Design review: a minibinder against a thioredoxin-like fold protein

The site on this target, a thioredoxin-like fold domain-containing protein from Pseudomonadota, consists largely of loops, with exposed backbone, hydrophobic side chains and charges close together. A binder has to cover the greasy parts while finding partners for the polar groups it takes away from water. Nothing here is measured in a lab: every structure and every outcome is a computational prediction.

Target sequence: MMKYIRSGLFALCIWMLSGLAVANPNIVSFAKNLHADAQLARQKGVPVLIIFTSLDCGYCERVMKDYLIPMQHNPDSAKKVLIRRVEISSDKPLIGFDGKQITSQQYAALMKIKLTPTIIVFTPDGMPAGDPLVGLGPEDYYGGYLDAAIDAGLTKMRPAAH

Starting binder, 83 residues: MRLRYRSKRGRLAFEFQMTYRRGDREIPVTVYVYYDDDDDGGPEDDIEIEADDEDLDPDDLEEIFEDAERMARRYVRFERRLR

Structure prediction before any mutation:
Amino acid sequence: MMKYIRSGLFALCIWMLSGLAVANPNIVSFAKNLHADAQLARQKGVPVLIIFTSLDCGYCERVMKDYLIPMQHNPDSAKKVLIRRVEISSDKPLIGFDGKQITSQQYAALMKIKLTPTIIVFTPDGMPAGDPLVGLGPEDYYGGYLDAAIDAGLTKMRPAAH
Amino acid sequence: MRLRYRSKRGRLAFEFQMTYRRGDREIPVTVYVYYDDDDDGGPEDDIEIEADDEDLDPDDLEEIFEDAERMARRYVRFERRLR
């Protein structure tokens, strides 16, 4: 007298198609629509960091490679800030924080950017949260300045104390 | 990142590396900030600018120096708060 109990359920290979929302943390994304970026940043409760770059800027590449890209890979820093790049000489269209279309070059000119790299941290209303971080400073200190600029933006995201 | 050191006066406090855009040209600039060895001047009082291009005019230098001075003052404030 034999009983064969066969629960033959093939393991369903559920591939979560996560490609629909995968950001590429290996690059600093060019800003295309700062109005939409601000809406996303407000939803997440984070500031928007813009790095202004120029074409042959080795210091810009070092800031992105050594500081910004590692921050996008680190969950603790990635959750604190939305990072975007603006090329100061580019004719590519850019929707500003106000929802109006200009070029990246025109936006950089409005912000009076002549020195790169320049980092400005913005609250989602398009206001600078603090002074620009201009140039690449000493290795021992630059990361601290960058963190302080982001933290100043985060502090301004908090409601005023009652 | 490479620190550029240039001891002219006192002890080097820090330096900033930046690229200045003038028309179609991109000019590397290093700003050197020195402590006063004798006592107690802020580092922002002793700023020297070094550039790889000698074509910079006084207006270019003024723009670079203003941003460099602002950064030097912010650095000193952060150092004092961290110490």

The binder presents two strands and a helix to the site. Substitutions are always in the binder, and each variant is built on and compared with the best design so far, initially the starting binder.

Variant 1. Met18Gln changes a first-strand residue that rests against the target's Leu115 and Val134. Predicted binding is much weaker. No reliable pose emerges, but the likely cost is placing a polar amide against two hydrophobic side chains.

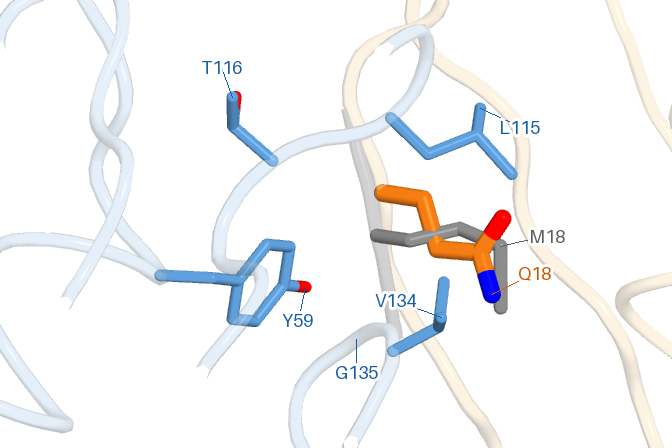
Met18Gln near target Leu115 and Val134, with the old side chain gray, the new one orange and target residues blue. Each close-up shows one of several predicted models, with close polar atoms joined by dashes; a bond that most other predictions lack is treated as absent in the text.

Variant 2. Phe16Tyr adds a hydroxyl to a first-strand ring lying against the target's Gly137. It underperforms the starting binder in the prediction. Its placement is uncertain; the longer, more polar side chain may fit poorly so near the target's backbone.

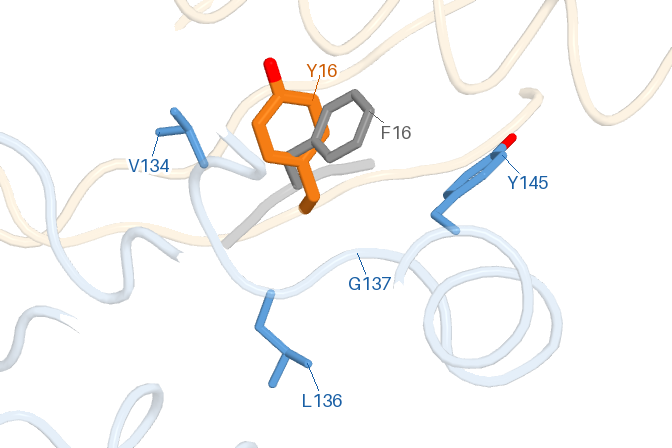
Phe16Tyr with target Val134, Leu136, Gly137 and Tyr145.

Variant 3. Tyr20Trp enlarges a first-strand residue that contacts the target's Lys114 and Leu115. The modelled grip loosens sharply. There is no dependable pose to inspect, though the indole may be too bulky for this spot.

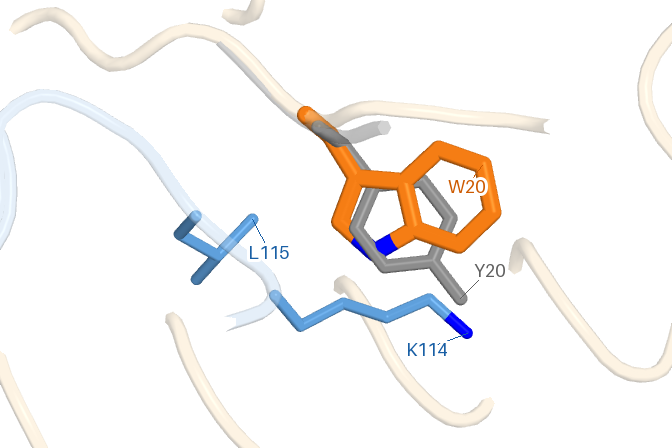
Tyr20Trp beside target Lys114 and Leu115.

Variant 4. Met1Ile alters the binder's first residue, in a loop with no consistent target contact. Predicted binding is about the same. Isoleucine finds no lasting partner either, which probably explains the indifference, and Met1 stays.

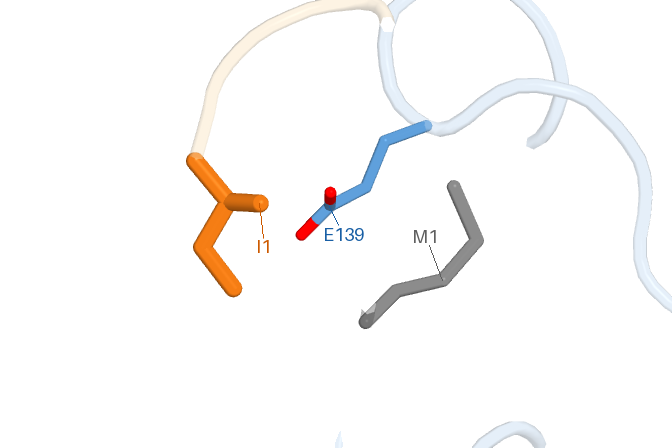
Met1Ile near target Glu139, with the old binder laid onto the new pose.

Variant 5. Val29Ala trims a second-strand residue that only grazes the target's Tyr59. The variant is predicted to fall short of the starting binder, and it has no convincing pose. So marginal a contact hardly explains this; valine's preference for strands may help hold the binder's own sheet together.

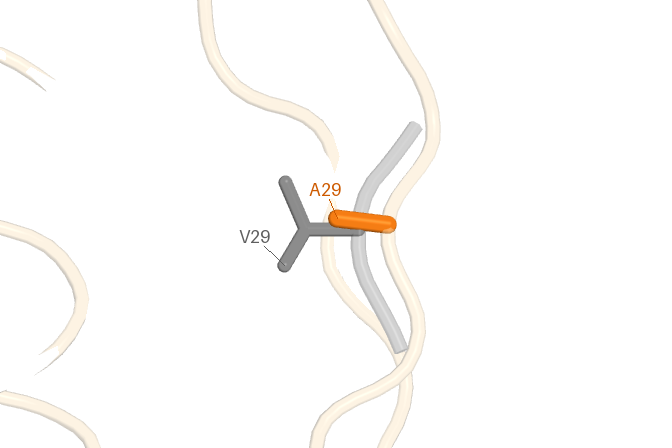
Val29Ala, with no target residue close enough to draw.

Variant 6. Phe78Tyr modifies a helix residue that leans on the target's Tyr145. The computed grip neither tightens nor loosens appreciably. Tyr78 reaches target Tyr141 as well, while binder Glu26 comes near the like-charged target Glu87. The hydroxyl seems tolerated without adding much, and it is not kept.

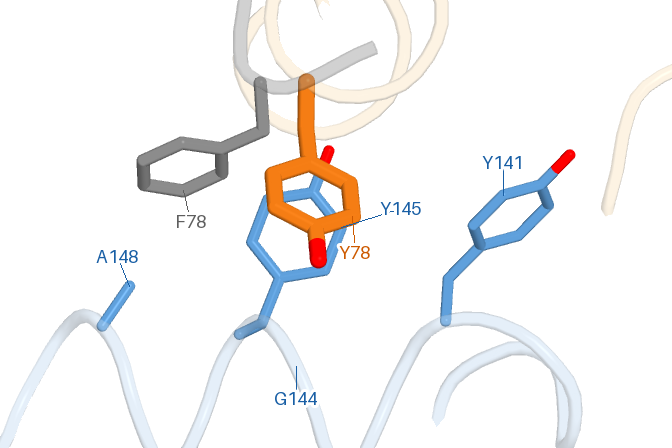
Phe78Tyr among target Tyr141, Gly144, Tyr145 and Ala148.

Variant 7. Glu15Arg + Phe16Leu changes neighbors in the first strand, where Glu15 brushes the target's Gly137 and Pro138 and Phe16 lies against Gly137. Predicted binding is much stronger, and this becomes the best design so far. Both new residues only skim target Leu136, Gly137 and Pro138. Removing a negative charge near the target's Glu139 and Asp140 could help, as could a smaller side chain beside the loop, but the effects cannot be separated.

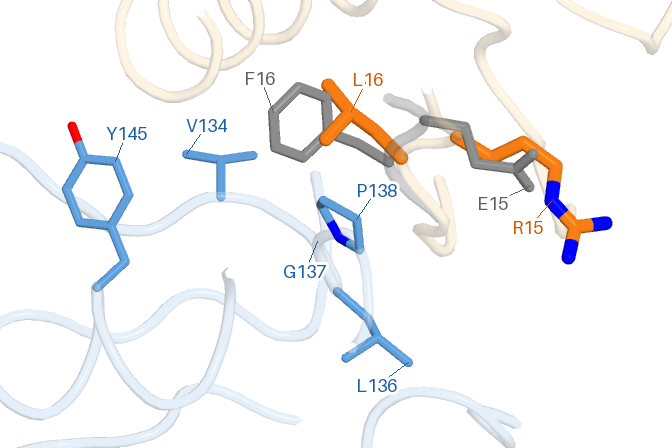
Glu15Arg + Phe16Leu along target Leu136, Gly137 and Pro138.

Variant 8. Leu16Val + Gln17Lys + Pro28Leu spans both strands. Leu16 skims target residues 136 to 138, Gln17 touches Tyr59 and pairs backbone to backbone with Leu136, and Pro28 grazes Tyr59. In the prediction, the set falls far behind the best design so far, with no reliable pose. Lysine could be repelled by the target's Arg62, but any of the three might be responsible.

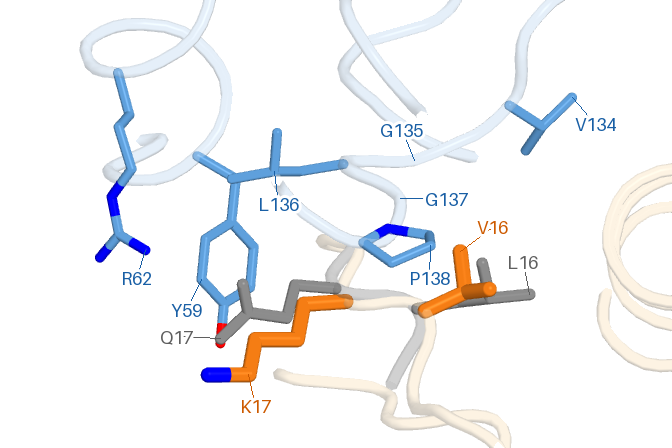
Leu16Val + Gln17Lys with target Tyr59, Arg62, Leu136 and Gly137.

Variant 9. Pro28His replaces the second-strand proline that lightly touches the target's Tyr59. The modelled grip loosens greatly. His28 touches Tyr59 just as lightly, and binder Met18 even adds a contact with target Gly135, so the contacts do not explain the loss. Proline's constrained backbone may help shape this strand.

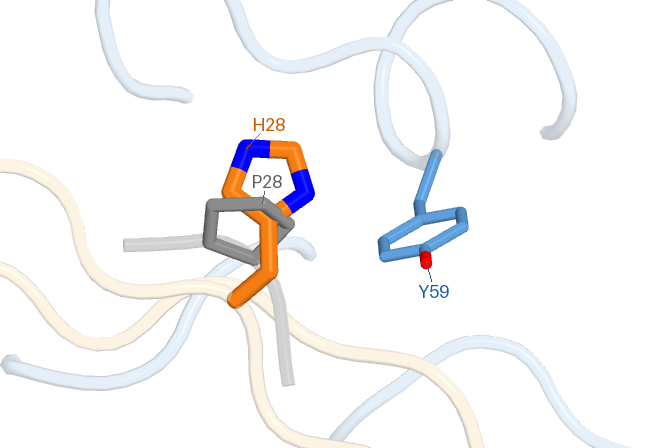
Pro28His beside target Tyr59.

Variant 10. Thr19Val + Met71Gln + Glu79Met involves the first strand and the helix. Thr19 contacts the target's Cys57 and pairs with the backbone of Thr116, Met71 rests on Leu133 and Val134, and Glu79 lies against Tyr141. Predicted binding is stronger, and all three are carried forward. Val19 keeps threonine's contacts and adds target Tyr59, Gln71 keeps its packing and adds a hydrogen bond to the Val134 backbone, and Met79 stays on Tyr141. Elsewhere, binder Arg74 gains a salt bridge with target Asp131, while binder Asp67 leaves Val134. Better hydrophobic cover and a satisfied backbone group are plausible causes, though no substitution is isolated.

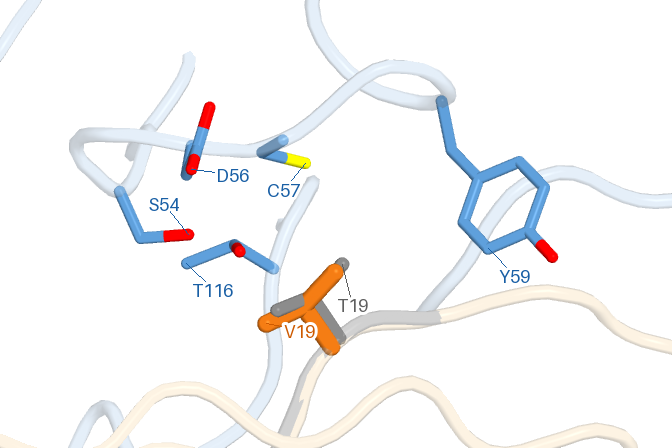
Thr19Val with target Cys57, Tyr59 and Thr116.

Variant 11. Pro28His is applied to the updated design, where the proline has no consistent target contact. It is predicted to underperform the best design so far by a wide margin, and its pose is uncertain. A second loss at this position suggests that proline matters through the binder's own conformation.

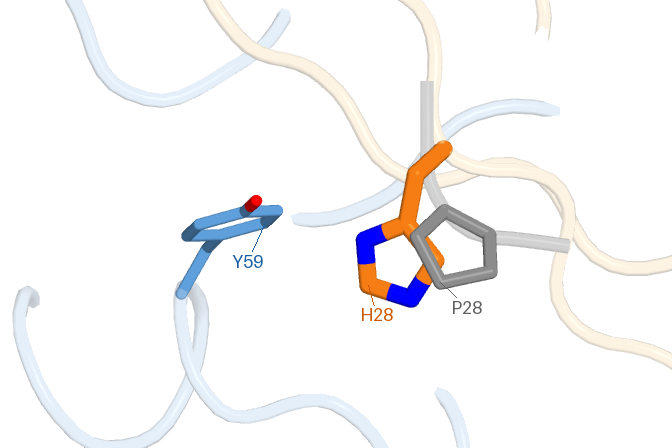
Pro28His near target Tyr59, with the variant laid onto the earlier design's pose.

Variant 12. Gln17Leu + Arg21Phe + Arg74Ala removes three polar side chains. Gln17 lies on the target's Tyr59, and first-strand Arg21 contacts Ile88 and Ser89 while pairing with the Lys114 backbone. On the helix, Arg74 touches Tyr145, forms the Asp131 salt bridge and hydrogen bonds to the Pro132 backbone. The computed grip loosens severely, leaving no credible pose. Alanine can make none of Arg74's polar bonds, which makes it a suspect without proving it the cause.

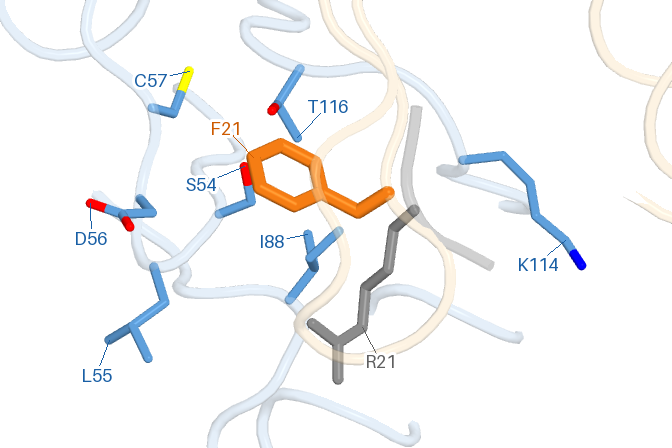
Arg21Phe near target Ile88, Lys114 and Thr116, with the variant laid onto the earlier design's pose.

Variant 13. Tyr20Ala + Arg21Gln + Phe78Met shrinks three residues: Tyr20 on the target's Lys114 and Leu115, Arg21 on Ile88 and Ser89, and Phe78 on Tyr141, Gly144 and Tyr145. Predicted binding is essentially unchanged, and the set is not kept. Ala20 hardly reaches its partners, Gln21 retains Ile88 and the Lys114 backbone pairing, and Met78 contacts Leu133 and Tyr145. The Arg74 salt bridge disappears, while binder Tyr75 gains a hydrogen bond to the target's Val134 backbone. The preserved strand pairing may matter more than these side chains, or gains may offset losses.

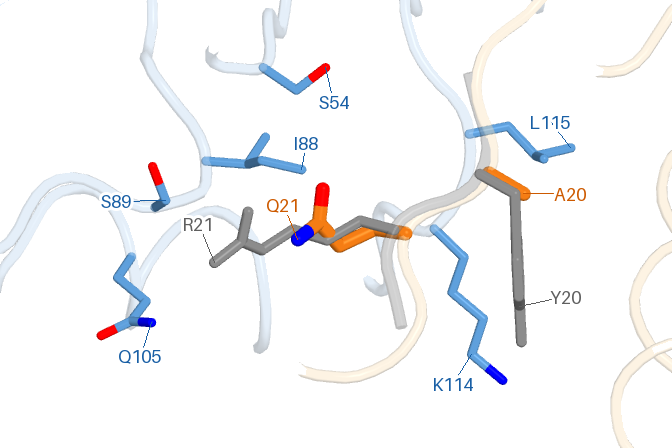
Tyr20Ala + Arg21Gln with target Ile88, Ser89, Lys114 and Leu115.

Variant 14. Gln17Leu alone changes the residue that touches the target's Tyr59 and pairs with Leu136. It roughly matches the best design so far in the prediction, so Gln17 stays. Leu17 preserves both interactions and also packs against Leu136. The amide seems dispensable, and this substitution by itself does not account for variant 12.

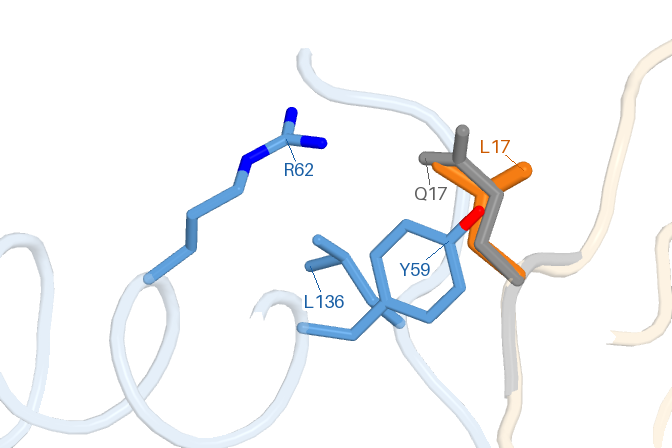
Gln17Leu with target Tyr59, Arg62 and Leu136.

Variant 15. Arg21Tyr puts a ring where arginine meets the target's Ile88 and Ser89. The modelled grip stays about level, and Arg21 is retained. Tyr21 keeps those contacts and the Lys114 backbone pairing, suggesting that positive charge is unnecessary here. Binder Glu26 gains a hydrogen bond to target Ser54, while binder Glu63 loses its salt bridge with Lys114.

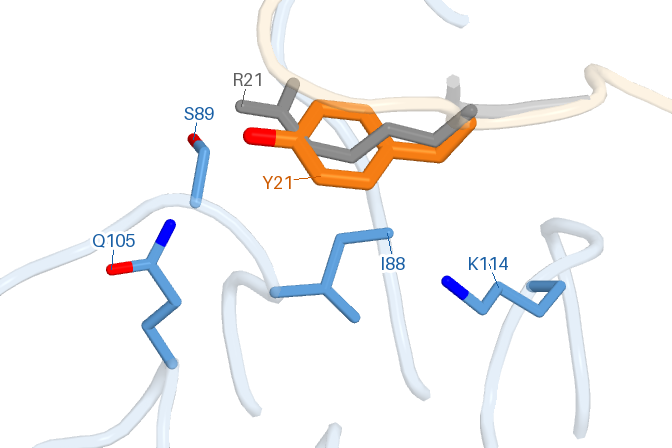
Arg21Tyr with target Ile88, Ser89 and Lys114.

Variant 16. Gln17Val + Gln71Tyr + Tyr75Leu changes the strand residue on the target's Tyr59 and two helix residues. Gln71 contacts Leu133 and hydrogen bonds to the Val134 backbone, while Tyr75 covers Gly137, Pro138 and Tyr145. Predicted binding is far weaker. Val17 makes the same contacts as Leu17 did, but Tyr71 touches Pro132 and Val134 without the hydrogen bond, and Leu75 keeps only Tyr145. Binder Asp67 also leaves target Leu115, and Glu26 loses a bond to the target's Asp56 backbone. The helix substitutions look the likelier cause, though neither is tested alone.

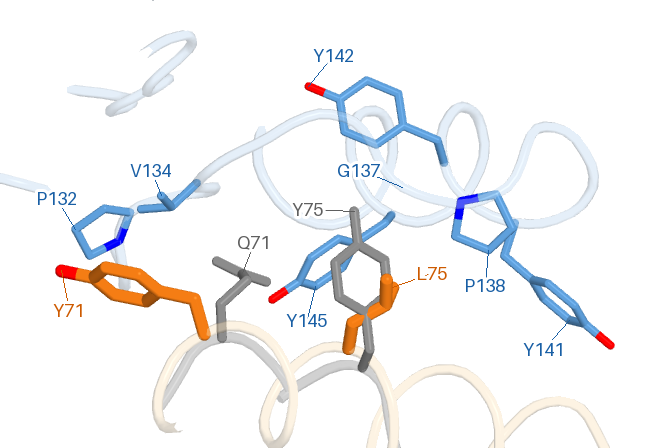
Gln71Tyr + Tyr75Leu with target Pro132, Val134, Gly137, Pro138 and Tyr145.

Variant 17. Phe78Met alone replaces the ring lying on the target's Tyr141, Gly144 and Tyr145. It is predicted to perform about as well as the best design so far, and Phe78 stays. Met78 loses Gly144 but still touches both tyrosines, so a flexible hydrophobic chain apparently serves as well as a ring.

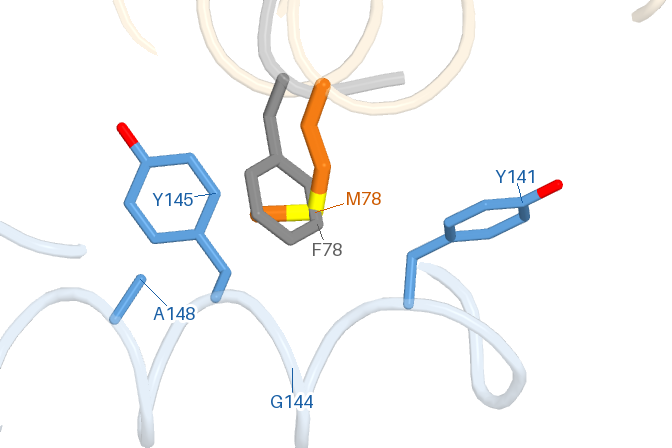
Phe78Met among target Tyr141, Gly144, Tyr145 and Ala148.

Variant 18. Arg15Gln neutralizes a first-strand residue that just brushes the target's Leu136, Gly137 and Pro138. The computed grip tightens, and the substitution is kept. Gln15 touches the loop just as lightly, while binder Met18 loses target Gly135 and Arg74 loses its salt bridge. These contacts do not explain the gain, but position 15 evidently needs no positive charge.

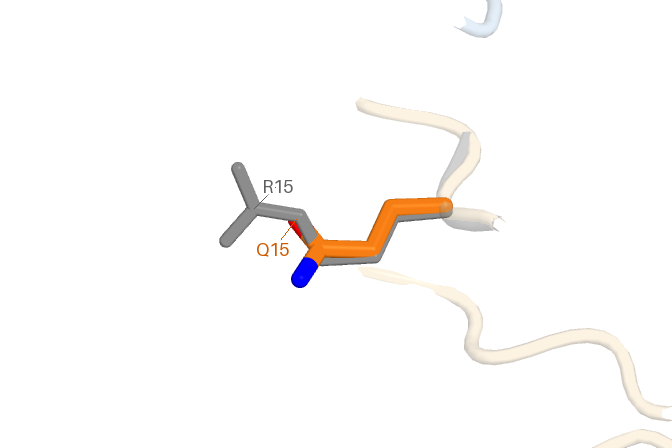
Arg15Gln, with no target residue close enough to draw.

Variant 18 is the best design overall, carrying Glu15Gln + Phe16Leu + Thr19Val + Met71Gln + Glu79Met relative to the start. Its predicted binding is much stronger than the starting binder's, and its interface is modelled with confidence.

Final sequence: MRLRYRSKRGRLAFQLQMVYRRGDREIPVTVYVYYDDDDDGGPEDDIEIEADDEDLDPDDLEEIFEDAERQARRYVRFMRRLR

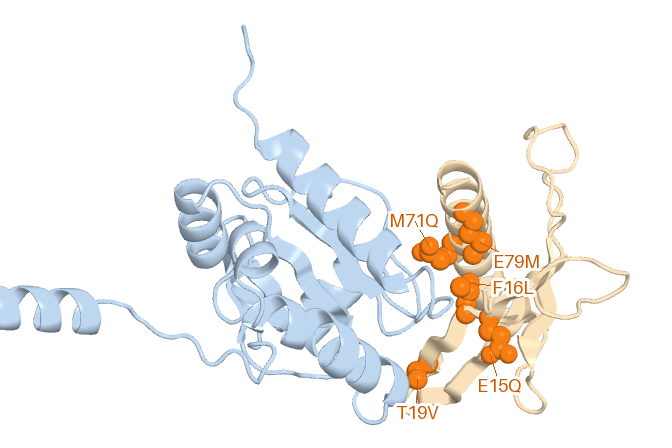
The final complex, with the target pale blue, the binder pale orange and side chains that differ from the start as orange spheres.

The predictions favor a binder strand whose backbone pairs with the target at three points: position 17 with Leu136, 19 with Thr116 and 21 with Lys114. Along it, they favor hydrophobic Met18 against target Leu115, with leucine at 16 and valine at 19, although those two arrive only in combinations. Position 15 does best with neutral glutamine. Position 17 accepts glutamine or leucine, and 21 accepts arginine or tyrosine.

On the helix, the favored design has Gln71 and Arg74 hydrogen bonding to the target's backbone at Val134 and Pro132, Tyr75 covering Gly137 and Pro138, and Met79 on Tyr141; their individual contributions are unresolved. Position 78 takes phenylalanine, tyrosine or methionine against target Tyr141 and Tyr145. The salt bridges to Asp131 and Lys114 each appear expendable.

The predictions argue against glutamine at 18, extra bulk at 16 or 20, and changing 71 and 75 together as in variant 16. They also favor keeping the binder's Pro28 and Val29, which seem to matter despite having little contact with the target.